The target is the molybdopterin synthase catalytic subunit of Staphylococcus aureus.

Target sequence: MKQFEIVTEPIQTEQYREFTINEYQGAVVVFTGHVREWTKGVKTEYLEYEAYIPMAEKKLAQIGDEINEKWPGTITSIVHRIGPLQISDIAVLIAVSSPHRKDAYRANEYAIERIKEIVPIWKKEIWEDGSKWQGHQKGNYEEAKREE

Starting binder sequence: NEYKEIYKEAGKQFSKALKENEKEDNFRVEIALDFKDSELFILLKVENNKLKIQQKAVRKLGKKISEGVEELKDELAELFGKKFREWIERRRRQ

A model of the two together, with the target as the first chain:
């Protein structure tokens, strides 16, 4: 496993948590983002993720660096799954350890917000009778031919 | 002026990818561009004579998303679409 990575297979959760633990860390906070059946009042059939993989991993590592600067002594690991995901599958896992629990909580919340801001990952929610990509999609061929 | 150089670079990268994949039905092109205080990441997927374009603009640390970036995305999508249509037509003739 890599400390910061994009994967296409189900996330093996324990290894990321274990990566962040040593004798100086008194707490670890793990966040898992799951595919939900209902998003903003709409029933989701499944999600599909795509990524600019080399840049996504670089940006994940950048977030780790930002966390270390803001909360010295933390250790962070982040993994995001791409491809088709079913309801309840884990899309993202963020593990942050720290000597004391406050920093681990704060850094974990920072991480998920920064992922949304700077990491080039796109998701397409597939609804019962349609589909919709999240983010900007334009060209001579639009993929959104589904009912919305 | 700044837009002109960005269009030229993006168009050059996509045209090169189309040439390198002249006989392929499925491939992807990844482009990263700097635009003022923003970065623009582009994923282009060619799948069986269809083009899908995904773009994400992100601000640089400590900055705001640059004005004009949504218009730039729109214009780049038009550019990519035009180049793709021309490429498809050339392949059909051959």
């Amino acid at each position: 496993m890599k400390q910061f990575e994009i994967v296409t297979e189900p996330i093996q959760t324990e290894q990321y948590r274990e990566f962040t633990i040593n004798e100086y860390q008194g707490a670890v906070v793990v966040f898992t983002g799951h595919v939900r059946e209902w998003t903003k009042g709409v029933k989701t059939e499944y999600l599909e993720y795509e990524a600019y993989i080399p840049m996504a991993e670089k940006k994940l590592a950048q977030i780790g660096d930002e966390i270390n600067e803001k909360w010295p002594g933390t250790i962070t690991s982040i993994v995001h799954r791409i491809g088709p995901l079913q309801i309840s599958d884990i899309a993202v896992l963020i593990a942050v350890s720290s000597p004391h629990r406050k920093d681990a909580y704060r850094a974990n919340e920072y991480a998920i917000e920064r992922i949304k801001e700077i990491v080039p990952i796109w998701k397409k929610e597939i609804w019962e009778d349609g589909s919709k990509w999240q983010g900007h999609q334009k060209g001579n061929y639009e993929e959104a031919k589904r009912e919305e | 002026n700044e837009y002109k150089e960005i269009y030229k670079e993006a168009g050059k990268q996509f045209s090169k990818a189309l040439k390198e994949n002249e006989k392929e039905d499925n491939f992807r092109v990844e482009i990263a561009l700097d635009f003022k205080d923003s970065e623009l990441f582009i994923l282009l997927k060619v799948e069986n004579n269809k083009l899908k374009i995904q773009q994400k603009a992100v601000r640089k640390l400590g900055k705001k998303i640059s004005e004009g970036v949504e218009e730039l995305k729109d214009e780049l999508a038009e550019l990519f679409g035009k180049k793709f249509r021309e490429w498809i037509e050339r392949r059909r003739r051959q």

All structures and binding outcomes here were predicted by computation, not measured.

The first mutant, R28Y, replaced an arginine on the binder's first strand that hydrogen-bonded to the backbone of target A51. Predicted binding fell sharply, and no reliable complex emerged. Tyrosine probably could not reproduce the bond made by the long, flexible arginine.

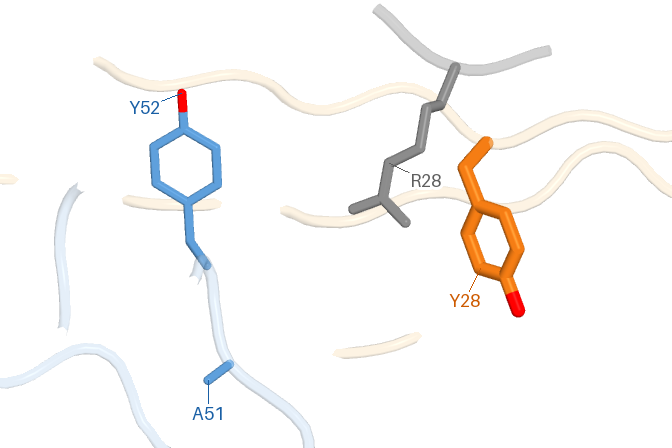
R28Y beside target A51 and Y52, with the old side chain gray, the new one orange and target residues blue. Here and below, any dashes link polar atoms that lie close in one sampled model; the discussion ignores those that don't recur across predictions.

K52H, on the third strand, replaced a lysine lying close to target K124. This mutation was expected to raise affinity greatly. Histidine made no steady contact, but the binder shifted, its Q54 gaining a hydrogen bond to target E50 as its K45 stopped packing there. Relief of repulsion between two positive charges was the likely benefit, and this mutant became the parent sequence.

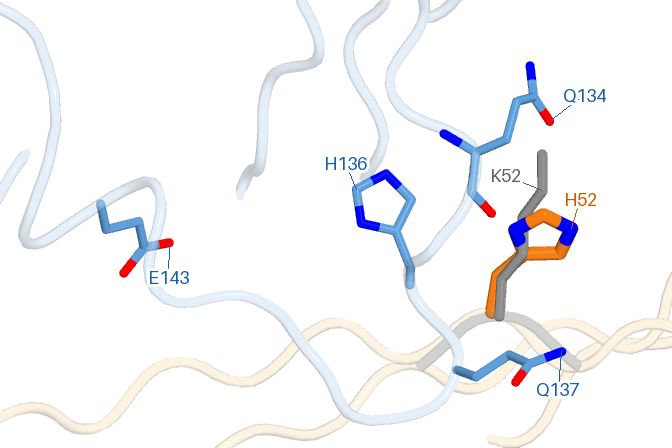
K52H with target Q134, H136, Q137 and E143.

L43E changed a second-strand leucine that rested against target E50 and W122. According to the model, it likely diminished binding severely. The binder could not be placed with confidence, plausibly because a negative charge now faced target E50 where nonpolar packing had been.

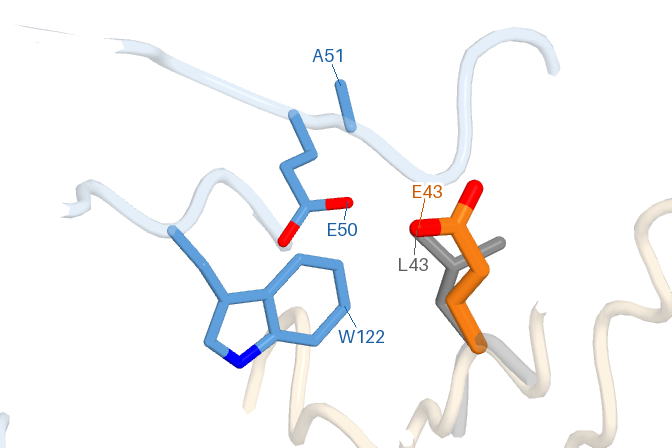
L43E, overlaid on the parent pose, with target E50, A51 and W122.

L43Y/A77Q altered the same leucine and a second-helix alanine that grazed target K138. Its predicted effect was to reduce binding greatly relative to the parent sequence. No dependable pose resulted. Tyrosine may have been too bulky beside target W122, although the two mutations were not separated.

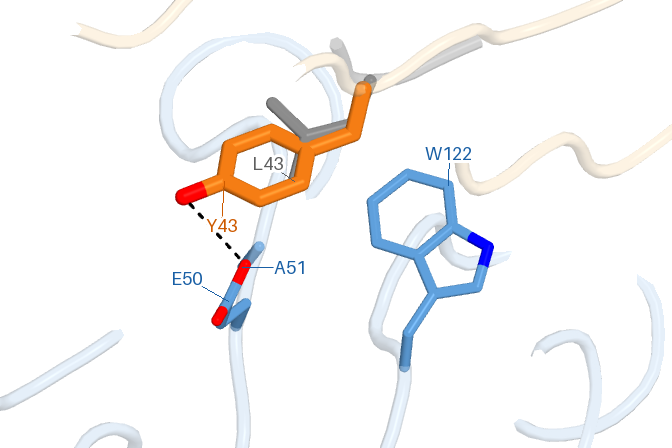
L43Y with target E50, A51 and W122.

H52E/E70W changed a third-strand and a second-helix residue, neither in steady contact with the target. The computed result was a large loss of binding. The binding mode became uncertain, and the contacts neither explained the loss nor assigned it to one mutation.

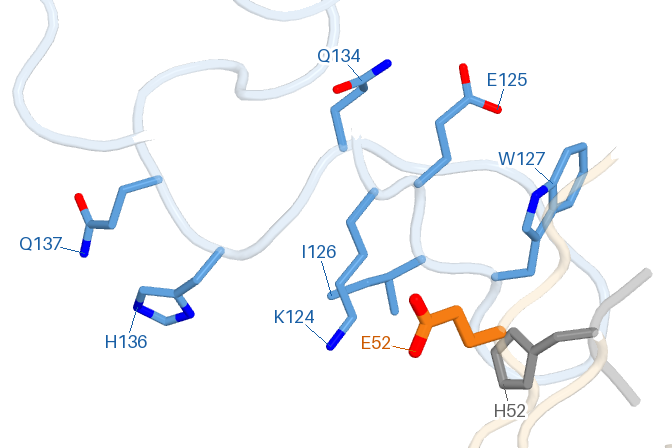
H52E with target K124, W127, Q134 and H136.

R28M/H52Q replaced the arginine bonded to target A51 along with the same histidine. Here, modelled binding became much worse, leaving no convincing complex. Methionine's side chain cannot donate a hydrogen bond, which offered one explanation, but the glutamine may also have contributed.

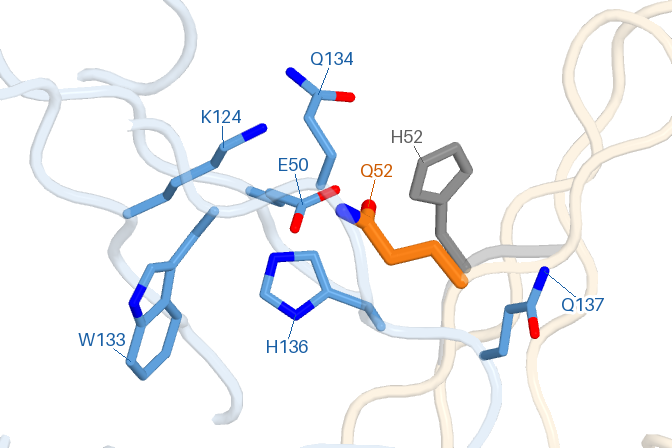
H52Q, overlaid on the parent pose, with target E50, K124 and W133.

R28D exchanged that arginine, the partner of target A51, for a short acidic residue. Predicted binding went down steeply. Aspartate held no steady contact, and the binder moved: its K45 packed against target E50, its H52 against target W133, and its I53 formed a backbone hydrogen bond with target N140. These additions apparently could not make up for the arginine.

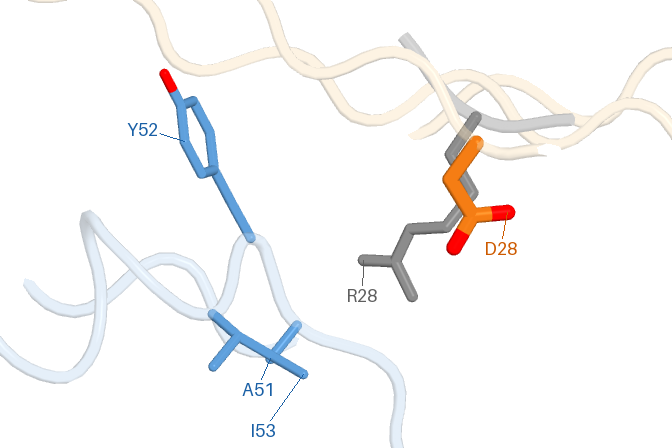
R28D with target A51, Y52 and I53.

I53F enlarged a third-strand binder residue that lay against target K138. The mutation was expected to lower affinity substantially. In the shifted complex, phenylalanine found no lasting partner and binder Q54 lost its hydrogen bond to target E50. The ring may have seated the strand less well than the β-branched isoleucine.

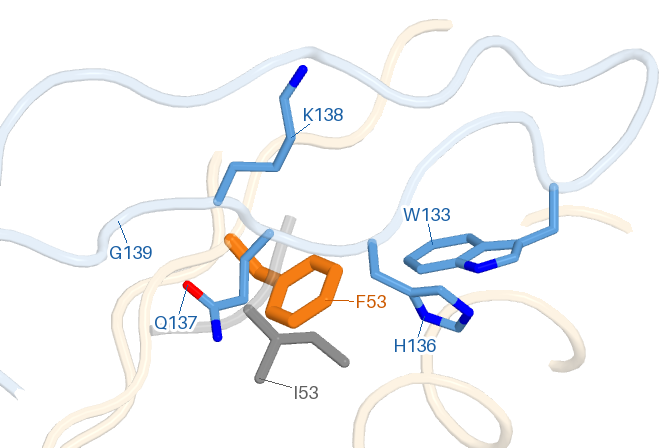
Binder I53F with target W133, Q137 and K138.

E30V replaced a first-strand glutamate that packed against target Y52. The model indicated that it likely weakened binding greatly, and gave no trustworthy pose. Valine was perhaps too short to reach across the aromatic ring as glutamate had.

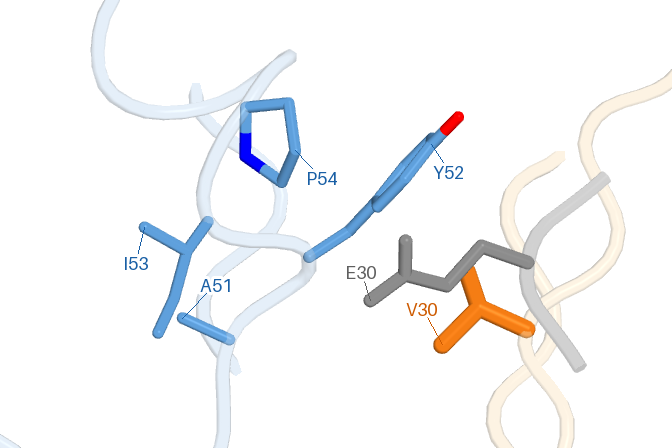
E30V with target A51, Y52, I53 and P54.

A32Y/E39Y replaced a first-strand alanine touching target Y52 and a second-strand glutamate that formed a salt bridge with target K59. Its computed effect was a steep reduction in binding, with no well-defined complex. Crowding at target Y52, loss of the charge pair, or both could have been responsible.

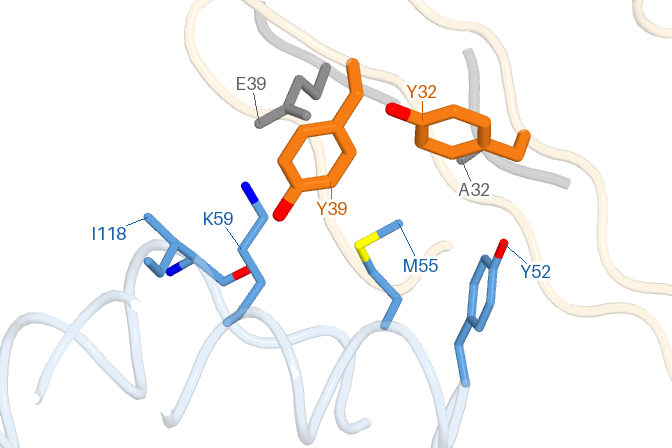
A32Y/E39Y, overlaid on the parent pose, with target Y52, M55, K59 and I118.

V58H changed a third-strand valine nestled against target I118. The prediction was a heavy loss of binding relative to the parent sequence. The binder's placement became doubtful, probably because the larger, more polar histidine suited this hydrophobic contact poorly.

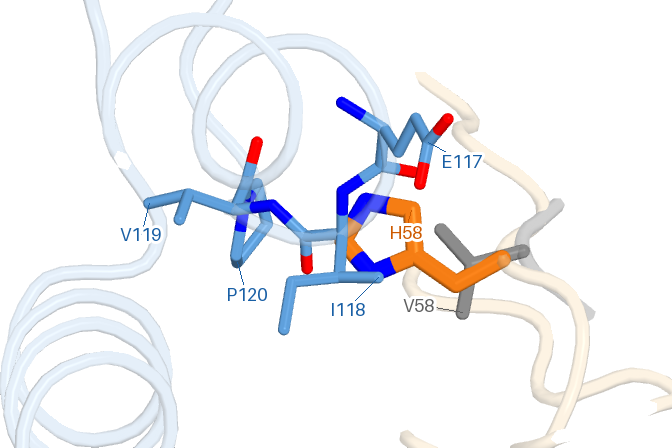
V58H, overlaid on the parent pose, with target E117, I118, V119 and P120.

Q54Y replaced the third-strand glutamine that hydrogen-bonded to target E50 and touched target W122. With this mutation, predicted binding got better. Tyrosine packed against both residues, and as the pose adjusted, target E50 gained a salt bridge with binder R28 and renewed its packing with binder K45. The broad ring likely filled this surface more fully. The mutant, carrying K52H/Q54Y, became the parent sequence.

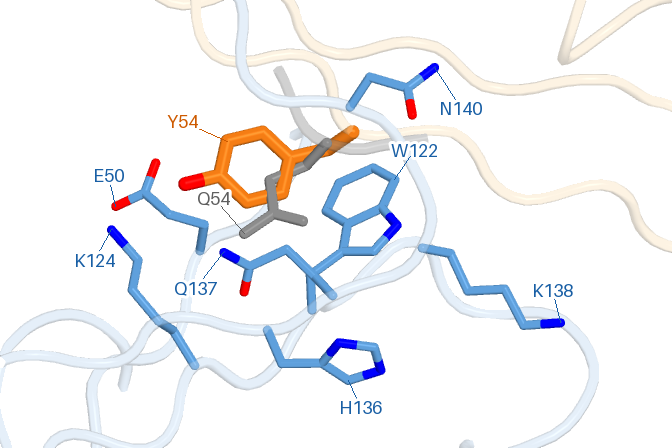
Q54Y with target E50, W122 and K124.

R28Y/L43K removed the arginine that now engaged target E50 and A51, and the leucine on target W122. Modelled binding dropped markedly. Tyrosine made no steady contact, while the new lysine packed against target E50 and W122 and took over both the salt bridge and the backbone bond. In the altered pose, binder K56 gained a hydrogen bond to target V119, and binder K45 lost its packing on target E50. Recreating the arginine's bonds from another position apparently did not substitute for the original pair.

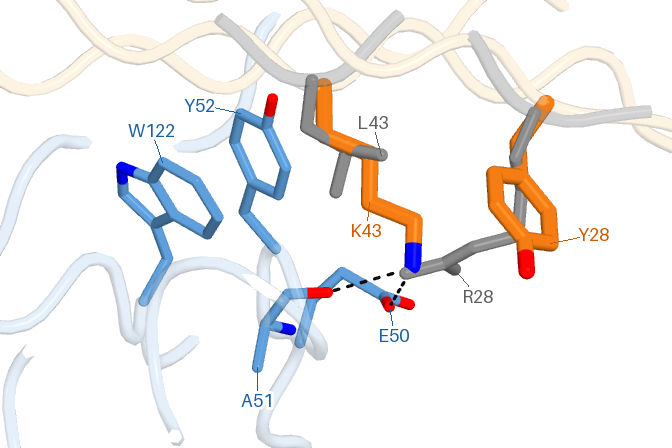
R28Y/L43K with target E50, A51, Y52 and W122.

I42M/K45N changed two second-strand residues, an isoleucine that brushed target Y52 and a lysine that packed and formed a salt bridge with target E50. The pair was expected to lower affinity. The pose shifted, with methionine still only skimming target Y52 and asparagine scarcely reaching target E50 and K124. The missing salt bridge was a plausible cause, though neither mutation was tested alone.

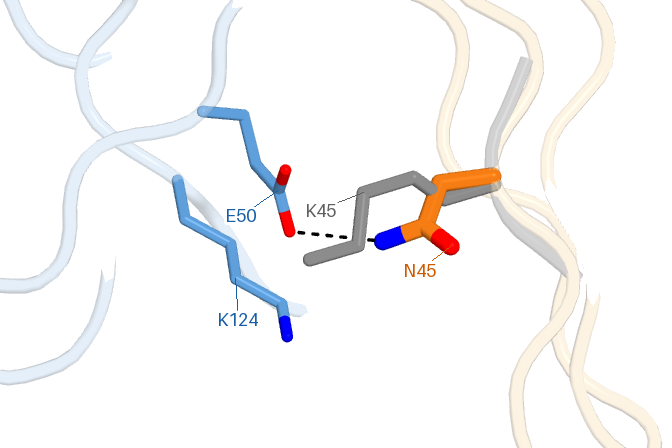
K45N with target E50 and K124, the parent binder overlaid on the new pose.

R85K exchanged basic residues at a second-helix position without steady target contact. By the model's account, it likely had little or no effect on binding. Although the pose moved, lysine also stayed out of steady contact, as suited a conservative change outside the interface. The mutation was not kept.

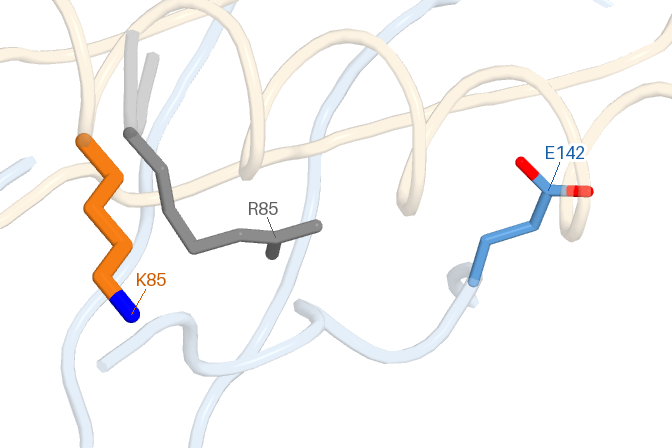
R85K with target E142.

Y54L replaced the tyrosine lying against target E50 and W122. Its predicted effect was to cut binding severely, and no credible arrangement was found. Since glutamine had also supported a complex here, hydrophobicity alone seemed insufficient. Leucine lacks the reach and polar tip that the other two share.

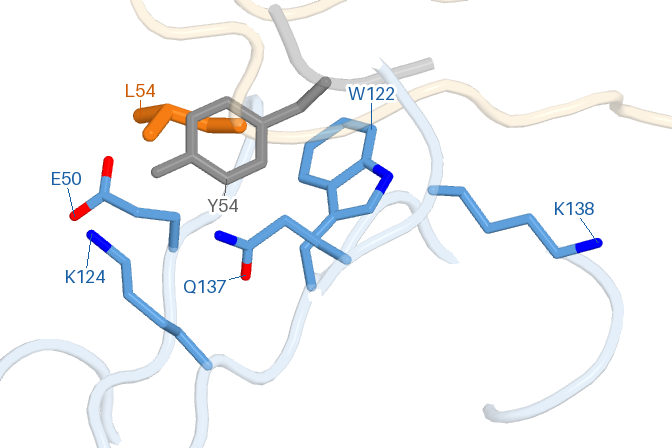
Y54L, overlaid on the parent pose, with target E50, W122 and K124.

N49V altered a binder loop residue with no lasting target contact. The computed result was a large loss of binding, with the complex left unresolved. The contacts did not explain this, although asparagine can adopt turn conformations that valine tolerates poorly.

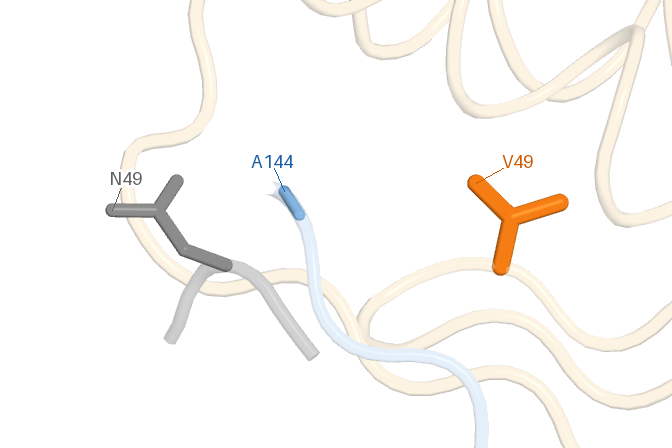
N49V, overlaid on the parent pose, with target A144.

H52E/R59P changed two third-strand residues: the histidine, which by now packed against target Y141, and an arginine without a steady partner. For this pair, predicted binding improved. Glutamate formed a salt bridge with target K124, while proline lightly touched target E117. The charge pairing was a plausible reason, but it could not be given sole credit, as H52E was never tested alone. Its poor showing alongside E70W may have reflected that tryptophan or the different parent sequence. Both mutations were kept.

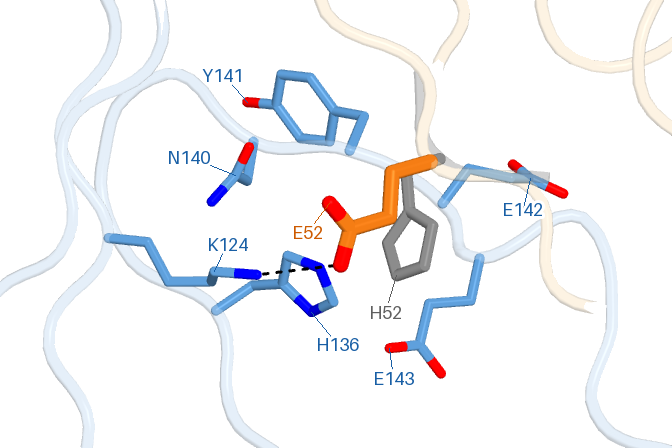
H52E with target K124, Y141 and E143.

This mutant was the best design overall. It differed from the start by K52E/Q54Y/R59P and was predicted to bind far better, through a confidently modelled interface.

Final binder sequence: NEYKEIYKEAGKQFSKALKENEKEDNFRVEIALDFKDSELFILLKVENNKLEIYQKAVPKLGKKISEGVEELKDELAELFGKKFREWIERRRRQ

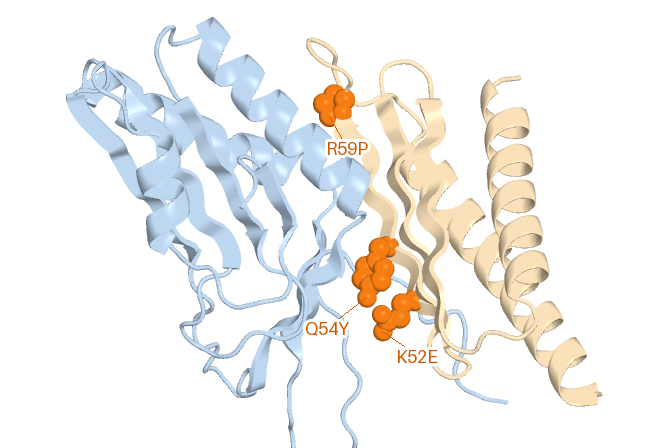
The final complex, with the target pale blue, the binder pale orange and side chains that differ from the start as orange spheres.

For this target, the predictions favored a binder sheet that covered target Y52, I118 and W122 and matched the charges around them. Target E50 was best served by binder R28 and K45, with the arginine also bonding to the backbone of target A51. Target W122 favored leucine at binder position 43 and tyrosine at 54, and target I118 a compact hydrophobic residue at 58. Opposite target K124, the better designs had histidine or glutamate at binder position 52 in place of lysine.

The favored design also kept binder E30 and A32 against target Y52, binder E39 paired with target K59, and binder I53 joined backbone to backbone with target Y141. Binder F41 and K56 made broad contacts but were never varied. The predictions argued against placing like charges beside target E50 or K124, replacing binder R28, putting bulk or charge into the close packing positions, shortening the side chains at binder positions 30 and 54, and putting valine into the binder's loop at 49.